Designing a minibinder against ribonuclease VapC

The target is ribonuclease VapC from Actinomycetes, possibly a single domain of it: MSDEYVVDASAVSAALVRKDAVGVAVGRLLESSVTHAPHLIDAEVGQVLRRHEYQGRIGEEVAAVGLRMMTALVDNRYEHQGWMATEAWKLRRTISFYDALYVALATRLDIPLLTSDEKLGKASGLSCRVELLG

The starting design is a 67-residue minibinder: MTLREEYEEFLGEQVEKIKEMAKNATSAESKADLKKAIETFLLWVEHASVLVKEYEPEEAKANGESN

The two are predicted to dock like this:
């Protein structure tokens, strides 16, 4: 029986770009879990990989393989139009709309959100459990 | 442990999981699960290979002295 998590771009990106034991541990956790995210995650991770390559933090091969790898790291993807956008909108004064989509999904599925975003881990009043990586 | 050693351990865990899945892959569903596990493992091998290659100079620096 595997744990289930909603995962955001910071969590997935950590597994793909970090060059330390934390990155490997996140990769191990994602691989052993059932992962969920809005479809938005594909664009967000792609942007992170692009930015890291542009900045010289990862090479072209790491970025390209990372883009392919992320498909395997997210087991379930959800449309973020409709109910998710409506629920996310309610949180607009607490957190960003993009983050709110992940929180709305985690709340709906009644599973924790994995993130490495410290601000999100410290936000109060969220209706889902947040598990801070790192 | 070095980044290479961390990935070697992680990949070894996946190999053991795949071996166990292979013993039990008799249904269409379990065979599909096995195929996906193998495909994902191969992606991790490629990822680890390119990342460790890039890291080795940085890992040597980190092992020697943090700054």
């Amino acid at each position: 029986m595997s744990d289930e998590y909603v995962v955001d771009a910071s969590a997935v990106s950590a597994a793909l770009v970090r060059k330390d034991a934390v990155g490997v541990a996140v990769g191990r956790l994602l691989e052993s879990s059932v992962t969920h995210a809005p479809h938005l995650i594909d664009a967000e991770v792609g942007q992170v990989l692009r930015r890291h390559e542009y900045q010289g933090r990862i090479g072209e091969e790491v970025a390209a393989v990372g883009l392919r790898m992320m498909t395997a790291l997210v087991d379930n993807r959800y449309e973020h139009q409709g109910w998710m956008a409506t629920e996310a909108w309610k949180l607009r004064r607490t957190i960003s709309f993009y983050d709110a989509l992940y929180v709305a999904l985690a709340t709906r599925l009644d599973i924790p959100l994995l993130t490495s975003d410290e601000k999100l881990g410290k936000a109060s009043g969220l209706s889902c459990r947040v598990e801070l990586l790192g | 442990m070095t980044l290479r050693e961390e990935y070697e351990e992680f990949l070894g865990e996946q190999v053991e999981k795949i071996k166990e899945m292979a013993k039990n892959a008799t249904s269409a569903e379990s065979k599909a699960d096995l195929k996906k596990a193998i495909e994902t493992f191969l992606l991790w091998v490629e990822h680890a290979s390119v990342l460790v290659k890039e890291y080795e100079p940085e890992e040597a620096k980190a092992n020697g002295e943090s700054n």

The site is mostly helical. Target residues L16, V24, V62, V65, M69 and L73 supply nonpolar surface, while K19, R28, E31, E61 and R68 supply charges. The binder's first helix follows the target from K19 to E31, and its second lies mainly along the stretch from E61 to L73. All structures and binding effects described here are computed predictions, not laboratory measurements.

Each step makes one or more replacements in the template, the best binder so far, and is judged against it.

1. Binder E9 only grazes target R28, so what does E9→S do? The variant scores far below the template and is dropped. It cannot be placed on the target with confidence. Serine suits helices less well than glutamate does, but the faint original contact does not explain so large a change.

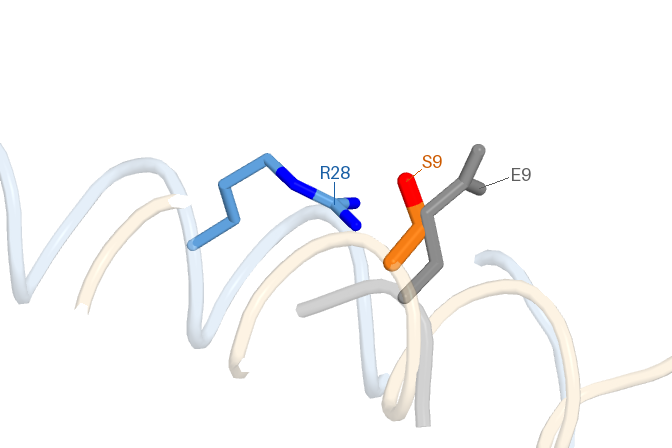
E9→S, overlaid on the template's pose near target R28, with the old side chain in gray, the new one in orange and the target residue in blue. Each close-up shows one of several predicted models, with close polar atoms joined by dashes; a bond that most other predictions lack is treated as absent in the text.

2. What happens with three aromatic replacements, E6→F, H47→Y and E54→F? E6 rests on target A21 and V24, and H47 on target L16. E54 forms a salt bridge with target K19, hydrogen-bonds to the G59 backbone and touches V62. Predicted affinity is much lower, so the template stays. Y47 reaches additional target residues, V65, G66 and M69, but F6 keeps only V24, and F54 trades its polar bonds for packing. Losing those bonds may contribute, though the three effects cannot be separated.

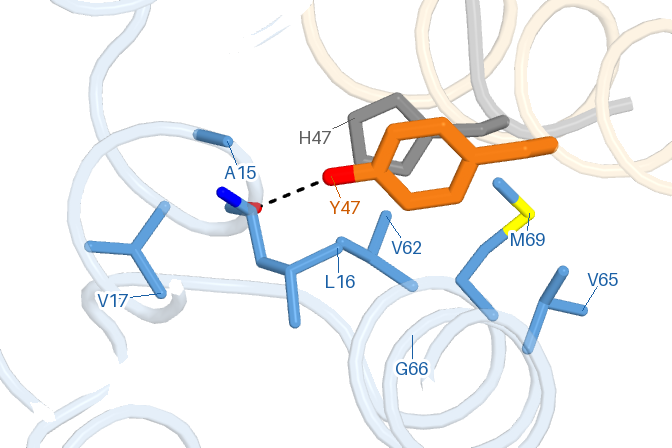
H47→Y among target L16, V62, V65, G66 and M69.

3. How does H47→F fare alone, given that the histidine leans only on target L16? It is expected to enhance affinity, and F47 enters the template. The new ring keeps L16 and adds target V65, G66 and M69, while binder K17 gains a salt bridge to target E31. A nonpolar ring of this size probably suits the hydrophobic patch better than polar histidine.

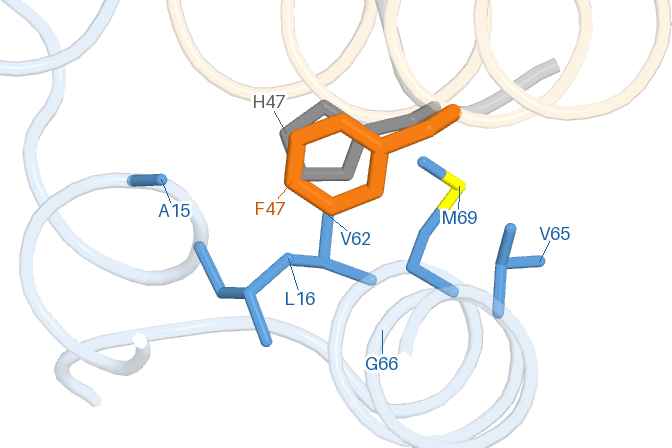
H47→F with target L16, V65, G66 and M69 around it.

4. Where do E9→Q, F10→L and L51→Y lead? On the target, E9 brushes R28, F10 covers V24, G27, R28 and E31, and L51 meets K19 and V62. The predicted effect is strongly negative, and none is kept. Y51 adds hydrogen bonds to the target backbone from V17 to K19, but L10 holds only R28, and binder L3 and E6 lose contacts. Looser seating of the first helix may outweigh the new bonds.

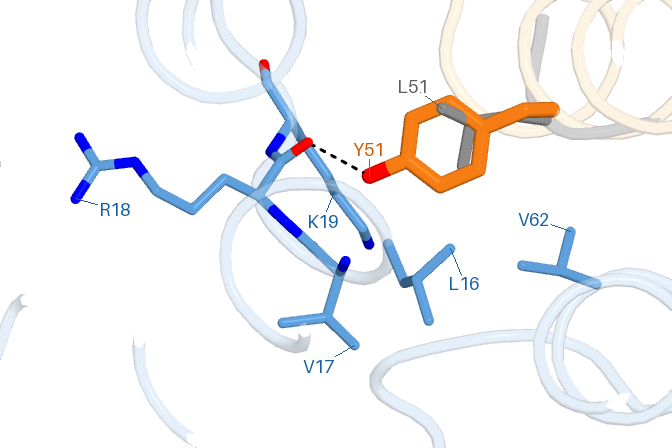
L51→Y beside target V17, R18, K19 and V62.

5. Binder K36 just reaches target T71; does K36→R make a difference? Predicted affinity is about the same, and the template keeps lysine. The arginine finds no lasting partner. The bridge from binder K17 to target E31 also disappears, which suggests it contributes little.

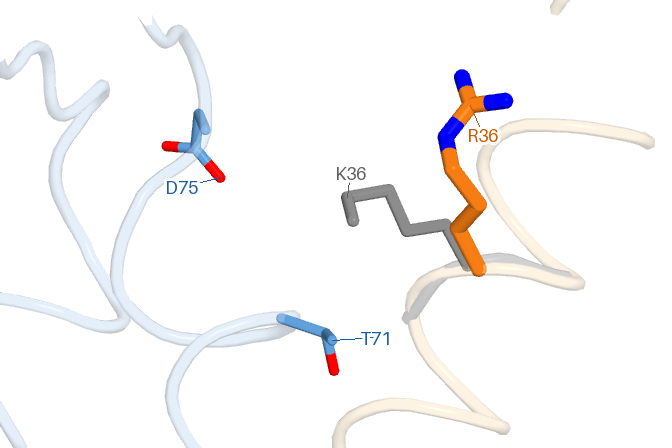
K36→R near target T71 and D75.

6. What of Q14→L with T40→N, where Q14 skims target E31 and T40 sits against target A72? The pair scores above the template, and both are carried forward. L14 packs against E31, N40 stays on A72, and binder K36 gains a hydrogen bond to the target's T71 backbone, while binder K17 loses its salt bridge. Leucine may cover the nonpolar stem of E31 better, but either replacement could be responsible.

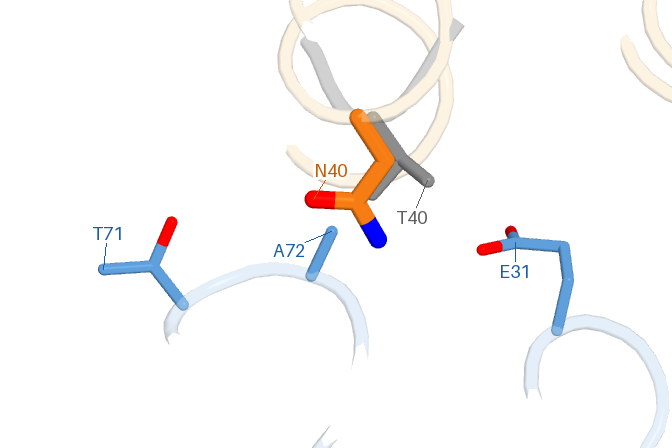
T40→N next to target E31, T71 and A72.

7. Does V15→T matter, at a position with no stable target contact? The variant scores level with the template, and valine stays. Threonine makes no stable contact either, so a similarly sized side chain away from the interface probably goes unnoticed.

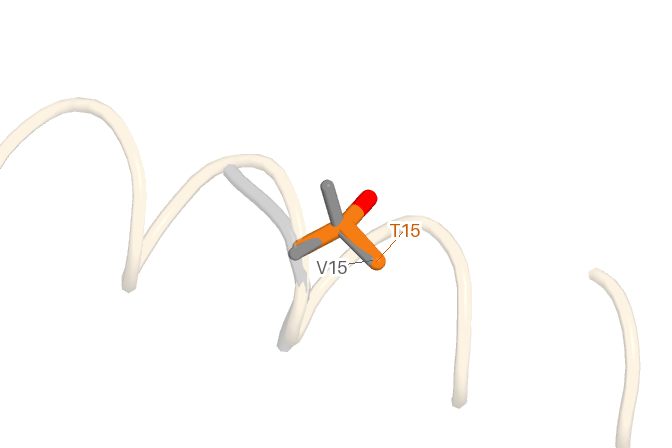
V15→T, with no target residue near enough to show.

8. How does the complex respond to F10→W, E13→Y and L43→E? F10 lies across target V24, G27, R28 and E31, E13 forms a salt bridge with target R28, and L43 touches target M69. The set is predicted to destabilize the complex greatly and is discarded. W10 loses V24, Y13 has no steady partner, and E43 puts a charge against nonpolar M69. Both the lost bridge and the misplaced charge are plausible costs.

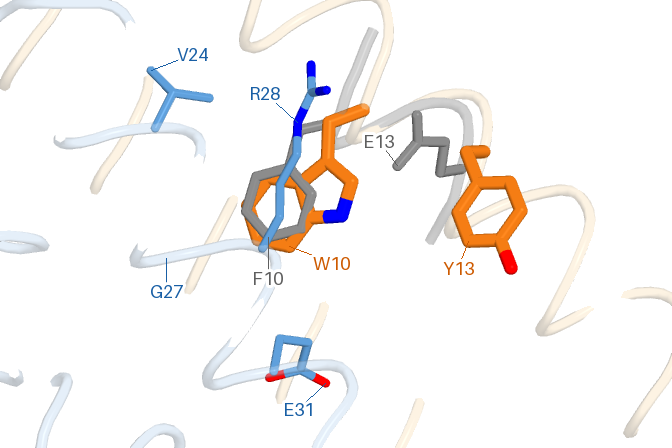
F10→W and E13→Y facing target V24, G27, R28 and E31.

9. What follows from F10→Y, N40→Y and E54→P? F10 occupies the same patch around target G27, N40 touches target A72, and E54 engages target V62 and the G59 backbone. Predicted affinity is far lower, leaving the template unchanged. No reliable pose emerges, so there are no new contacts to interpret. Proline cannot make glutamate's hydrogen bond and may distort the second helix, although the tyrosines could also be at fault.

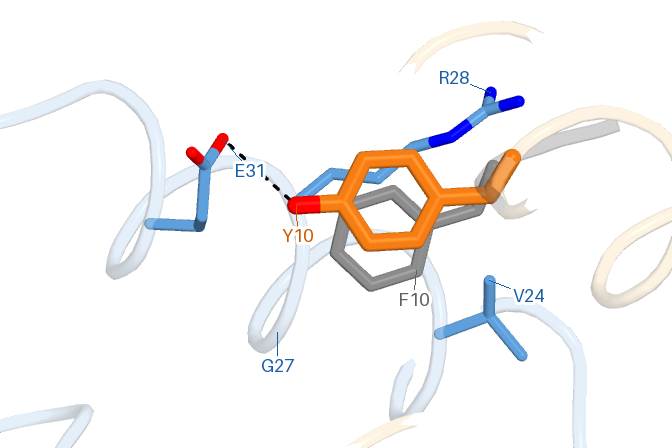
F10→Y shown with target V24, G27, R28 and E31.

10. What comes of L43→M, W44→S and E46→W? L43 meets target M69; W44 lies on target G27, M69 and L73 and hydrogen-bonds to E31; E46 touches target V65 and pairs with R68. Together they are expected to reduce affinity sharply, and none is adopted. M43 adds contact with R68 and S44 still bonds to E31, but the packing at position 44 and the R68 salt bridge vanish. Serine probably leaves a cavity where the large ring was.

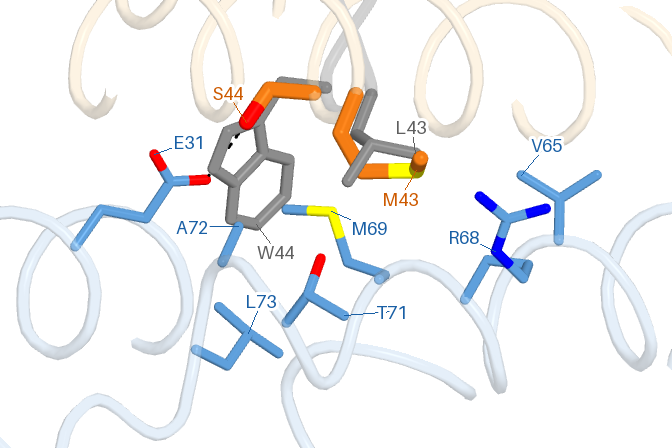
L43→M and W44→S near target E31, R68, M69 and L73.

11. With F47 resting on target L16, V65, G66 and M69, what does F47→W bring? It scores far below the template, so phenylalanine remains. W47 keeps those partners and adds target V62, yet binder W44 loses its hydrogen bond to target E31, and binder L3 and L51 each give up some packing. The larger ring seems to push other parts of the interface out of position.

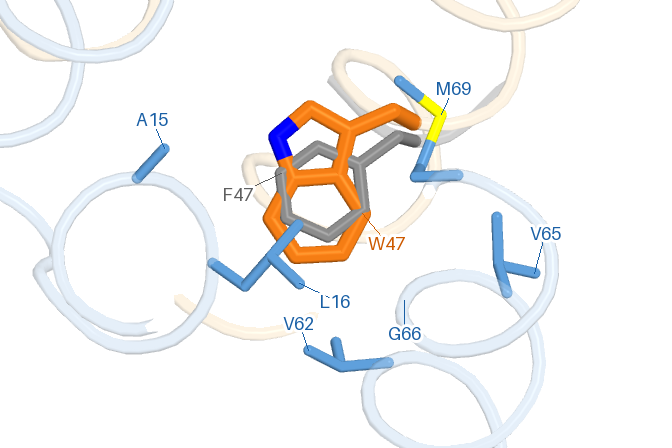
F47→W among target L16, V62, V65, G66 and M69.

12. Binder L42 has no regular partner on the target; what if L42→E puts a charge there? The predicted effect is roughly neutral, and leucine is retained. E42 also stays clear of the target, which is probably why its charge is tolerated.

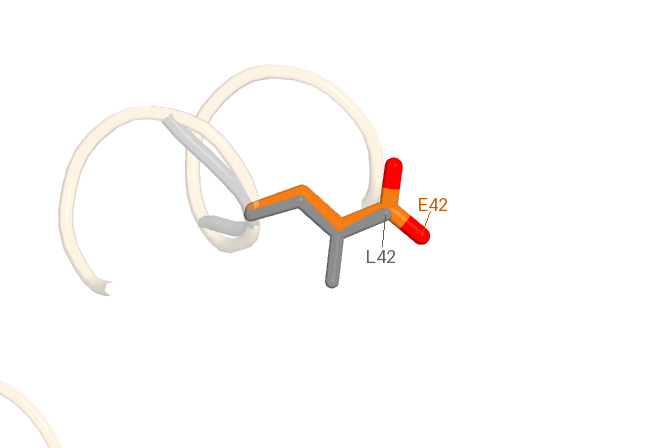
L42→E, with no target residue within drawing range.

13. What does E9→A do to the position that lightly touches target R28? Predicted affinity hardly moves, and the template keeps E9. Alanine brushes R28 too, so the charge appears dispensable. The contrast with serine in step 1 might reflect alanine's stronger preference for helices, though the template has also changed since then.

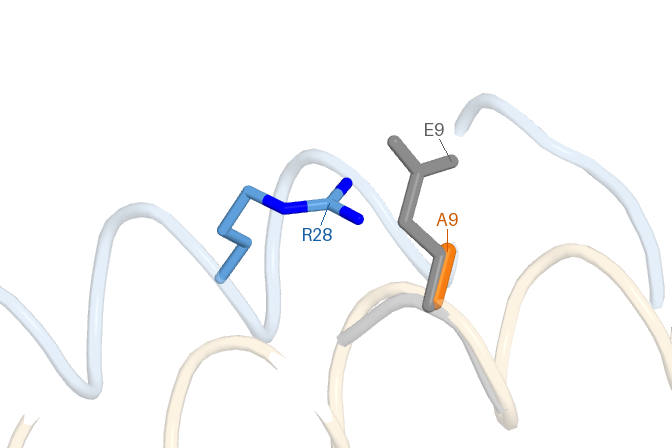
E9→A beside target R28.

14. How do K36→Q, N40→W and E54→W fare? K36 and E54 hydrogen-bond to the target backbone at T71 and G59 respectively, E54 also meets target V62, and N40 touches target A72. The variant scores below the template and is set aside. Both backbone bonds go, as does the bond from binder W44 to target E31. W40 rests on A72 and W54 on target I58, G59 and V62, packing that apparently fails to make up for them.

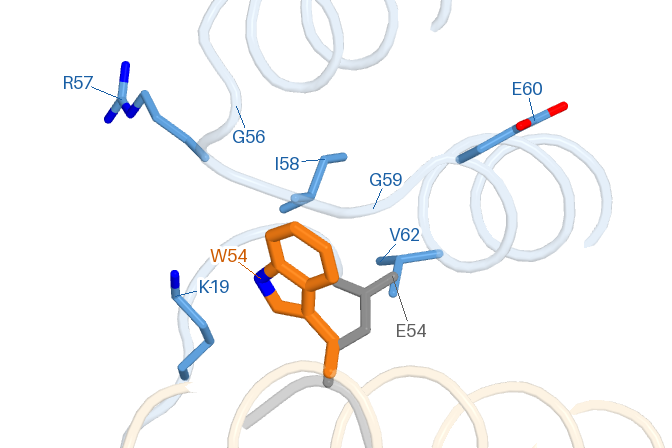
E54→W near target K19, I58, G59 and V62.

15. Binder K17 now makes only glancing contact with target E31, so does K17→R change anything? Expected affinity is essentially unchanged, and the replacement is not taken up. Arginine skims target E31 and S32, presumably too lightly to matter.

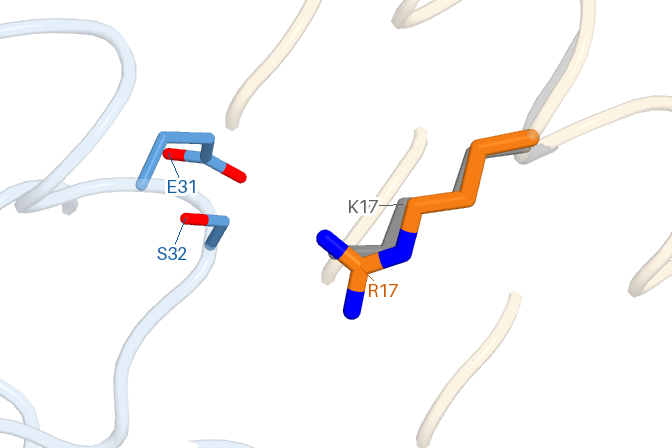
K17→R next to target E31 and S32.

16. And if K17→R comes with N40→T and P57→A? K17 grazes target E31, N40 sits on target A72, and P57 has no lasting target contact. The combination is predicted to stabilize the complex and becomes the template. R17 and T40 touch the target only lightly, and A57 has no steady partner. Binder E54 gains packing against target K19, while binder K36 loses its backbone bond. These contacts do not clearly explain the gain; removing proline may help the second helix, but that replacement is not tested alone.

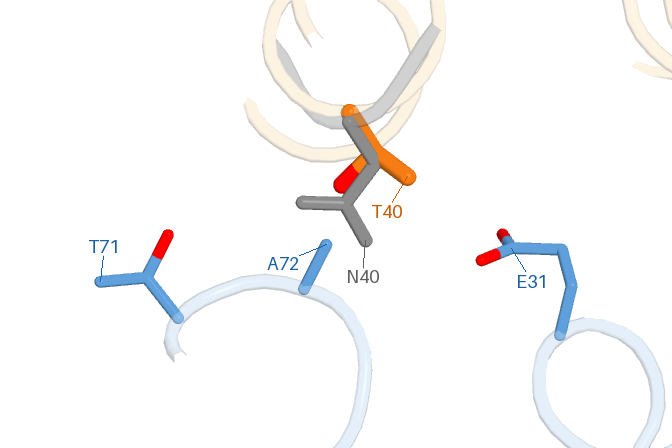
N40→T with target E31, T71 and A72.

17. What results from F10→D with E46→Y? F10 covers target G27, R28 and E31, while E46 touches target V65 and pairs with R68. The predicted effect is large and negative, and the template stands. D10 forms a salt bridge with R28 but leaves G27 and E31. Y46 exchanges the R68 bridge for a hydrogen bond to target E61, and binder W44 loses its bond to E31. The new polar links probably cannot repay the lost ring packing and bonds.

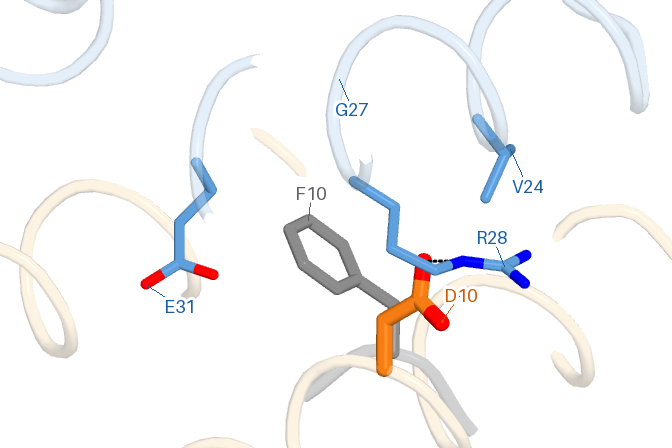
F10→D facing target V24, G27, R28 and E31.

The best design overall is the template from step 16: MTLREEYEEFLGELVERIKEMAKNATSAESKADLKKAIETFLLWVEFASVLVKEYEAEEAKANGESN

It carries Q14→L, K17→R, H47→F and P57→A, with position 40 back at its original threonine. It scores far above the starting design, and its interface is predicted with confidence.

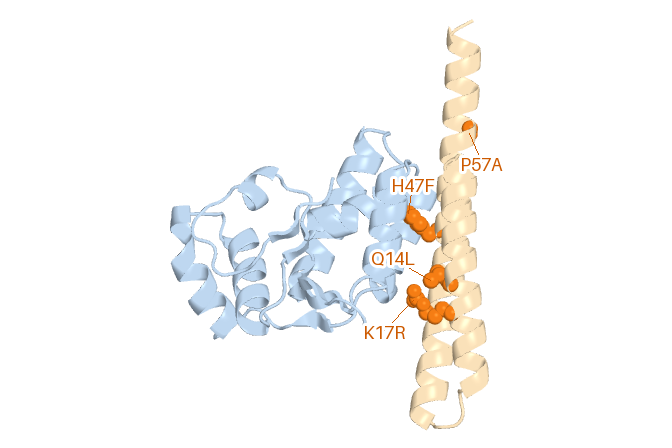
The final complex, with the target in pale blue, the binder in pale orange and the side chains that differ from the start as orange spheres.

Against this target, the predictions favor a nonpolar core of well-sized rings. The clearest case is phenylalanine at binder position 47, over target L16, V65, G66 and M69, where it outscores both histidine and tryptophan. Binder F10, on target G27, R28 and E31, and binder W44, on target G27, M69 and L73, also look worth keeping, although they are only ever replaced alongside other residues. The binder's aliphatic L14, L43, V50 and L51 extend this packing.

Around that core, the favored design sets acidic side chains against the target's basic ones: binder E13 with target R28, binder E46 with target R68, and binder E54 and E58 with target K19. E54 also bonds to the target's G59 backbone. Binder positions 15 and 42 lie off the interface and tolerate the replacements tried.

The predictions disfavor tryptophan at binder position 47 and serine at 9. They also disfavor combinations that shrink F10 or W44, turn the paired glutamates into aromatics, put a charge at 43 or place proline at 54. An added contact appears to help only when the surrounding interface keeps its fit.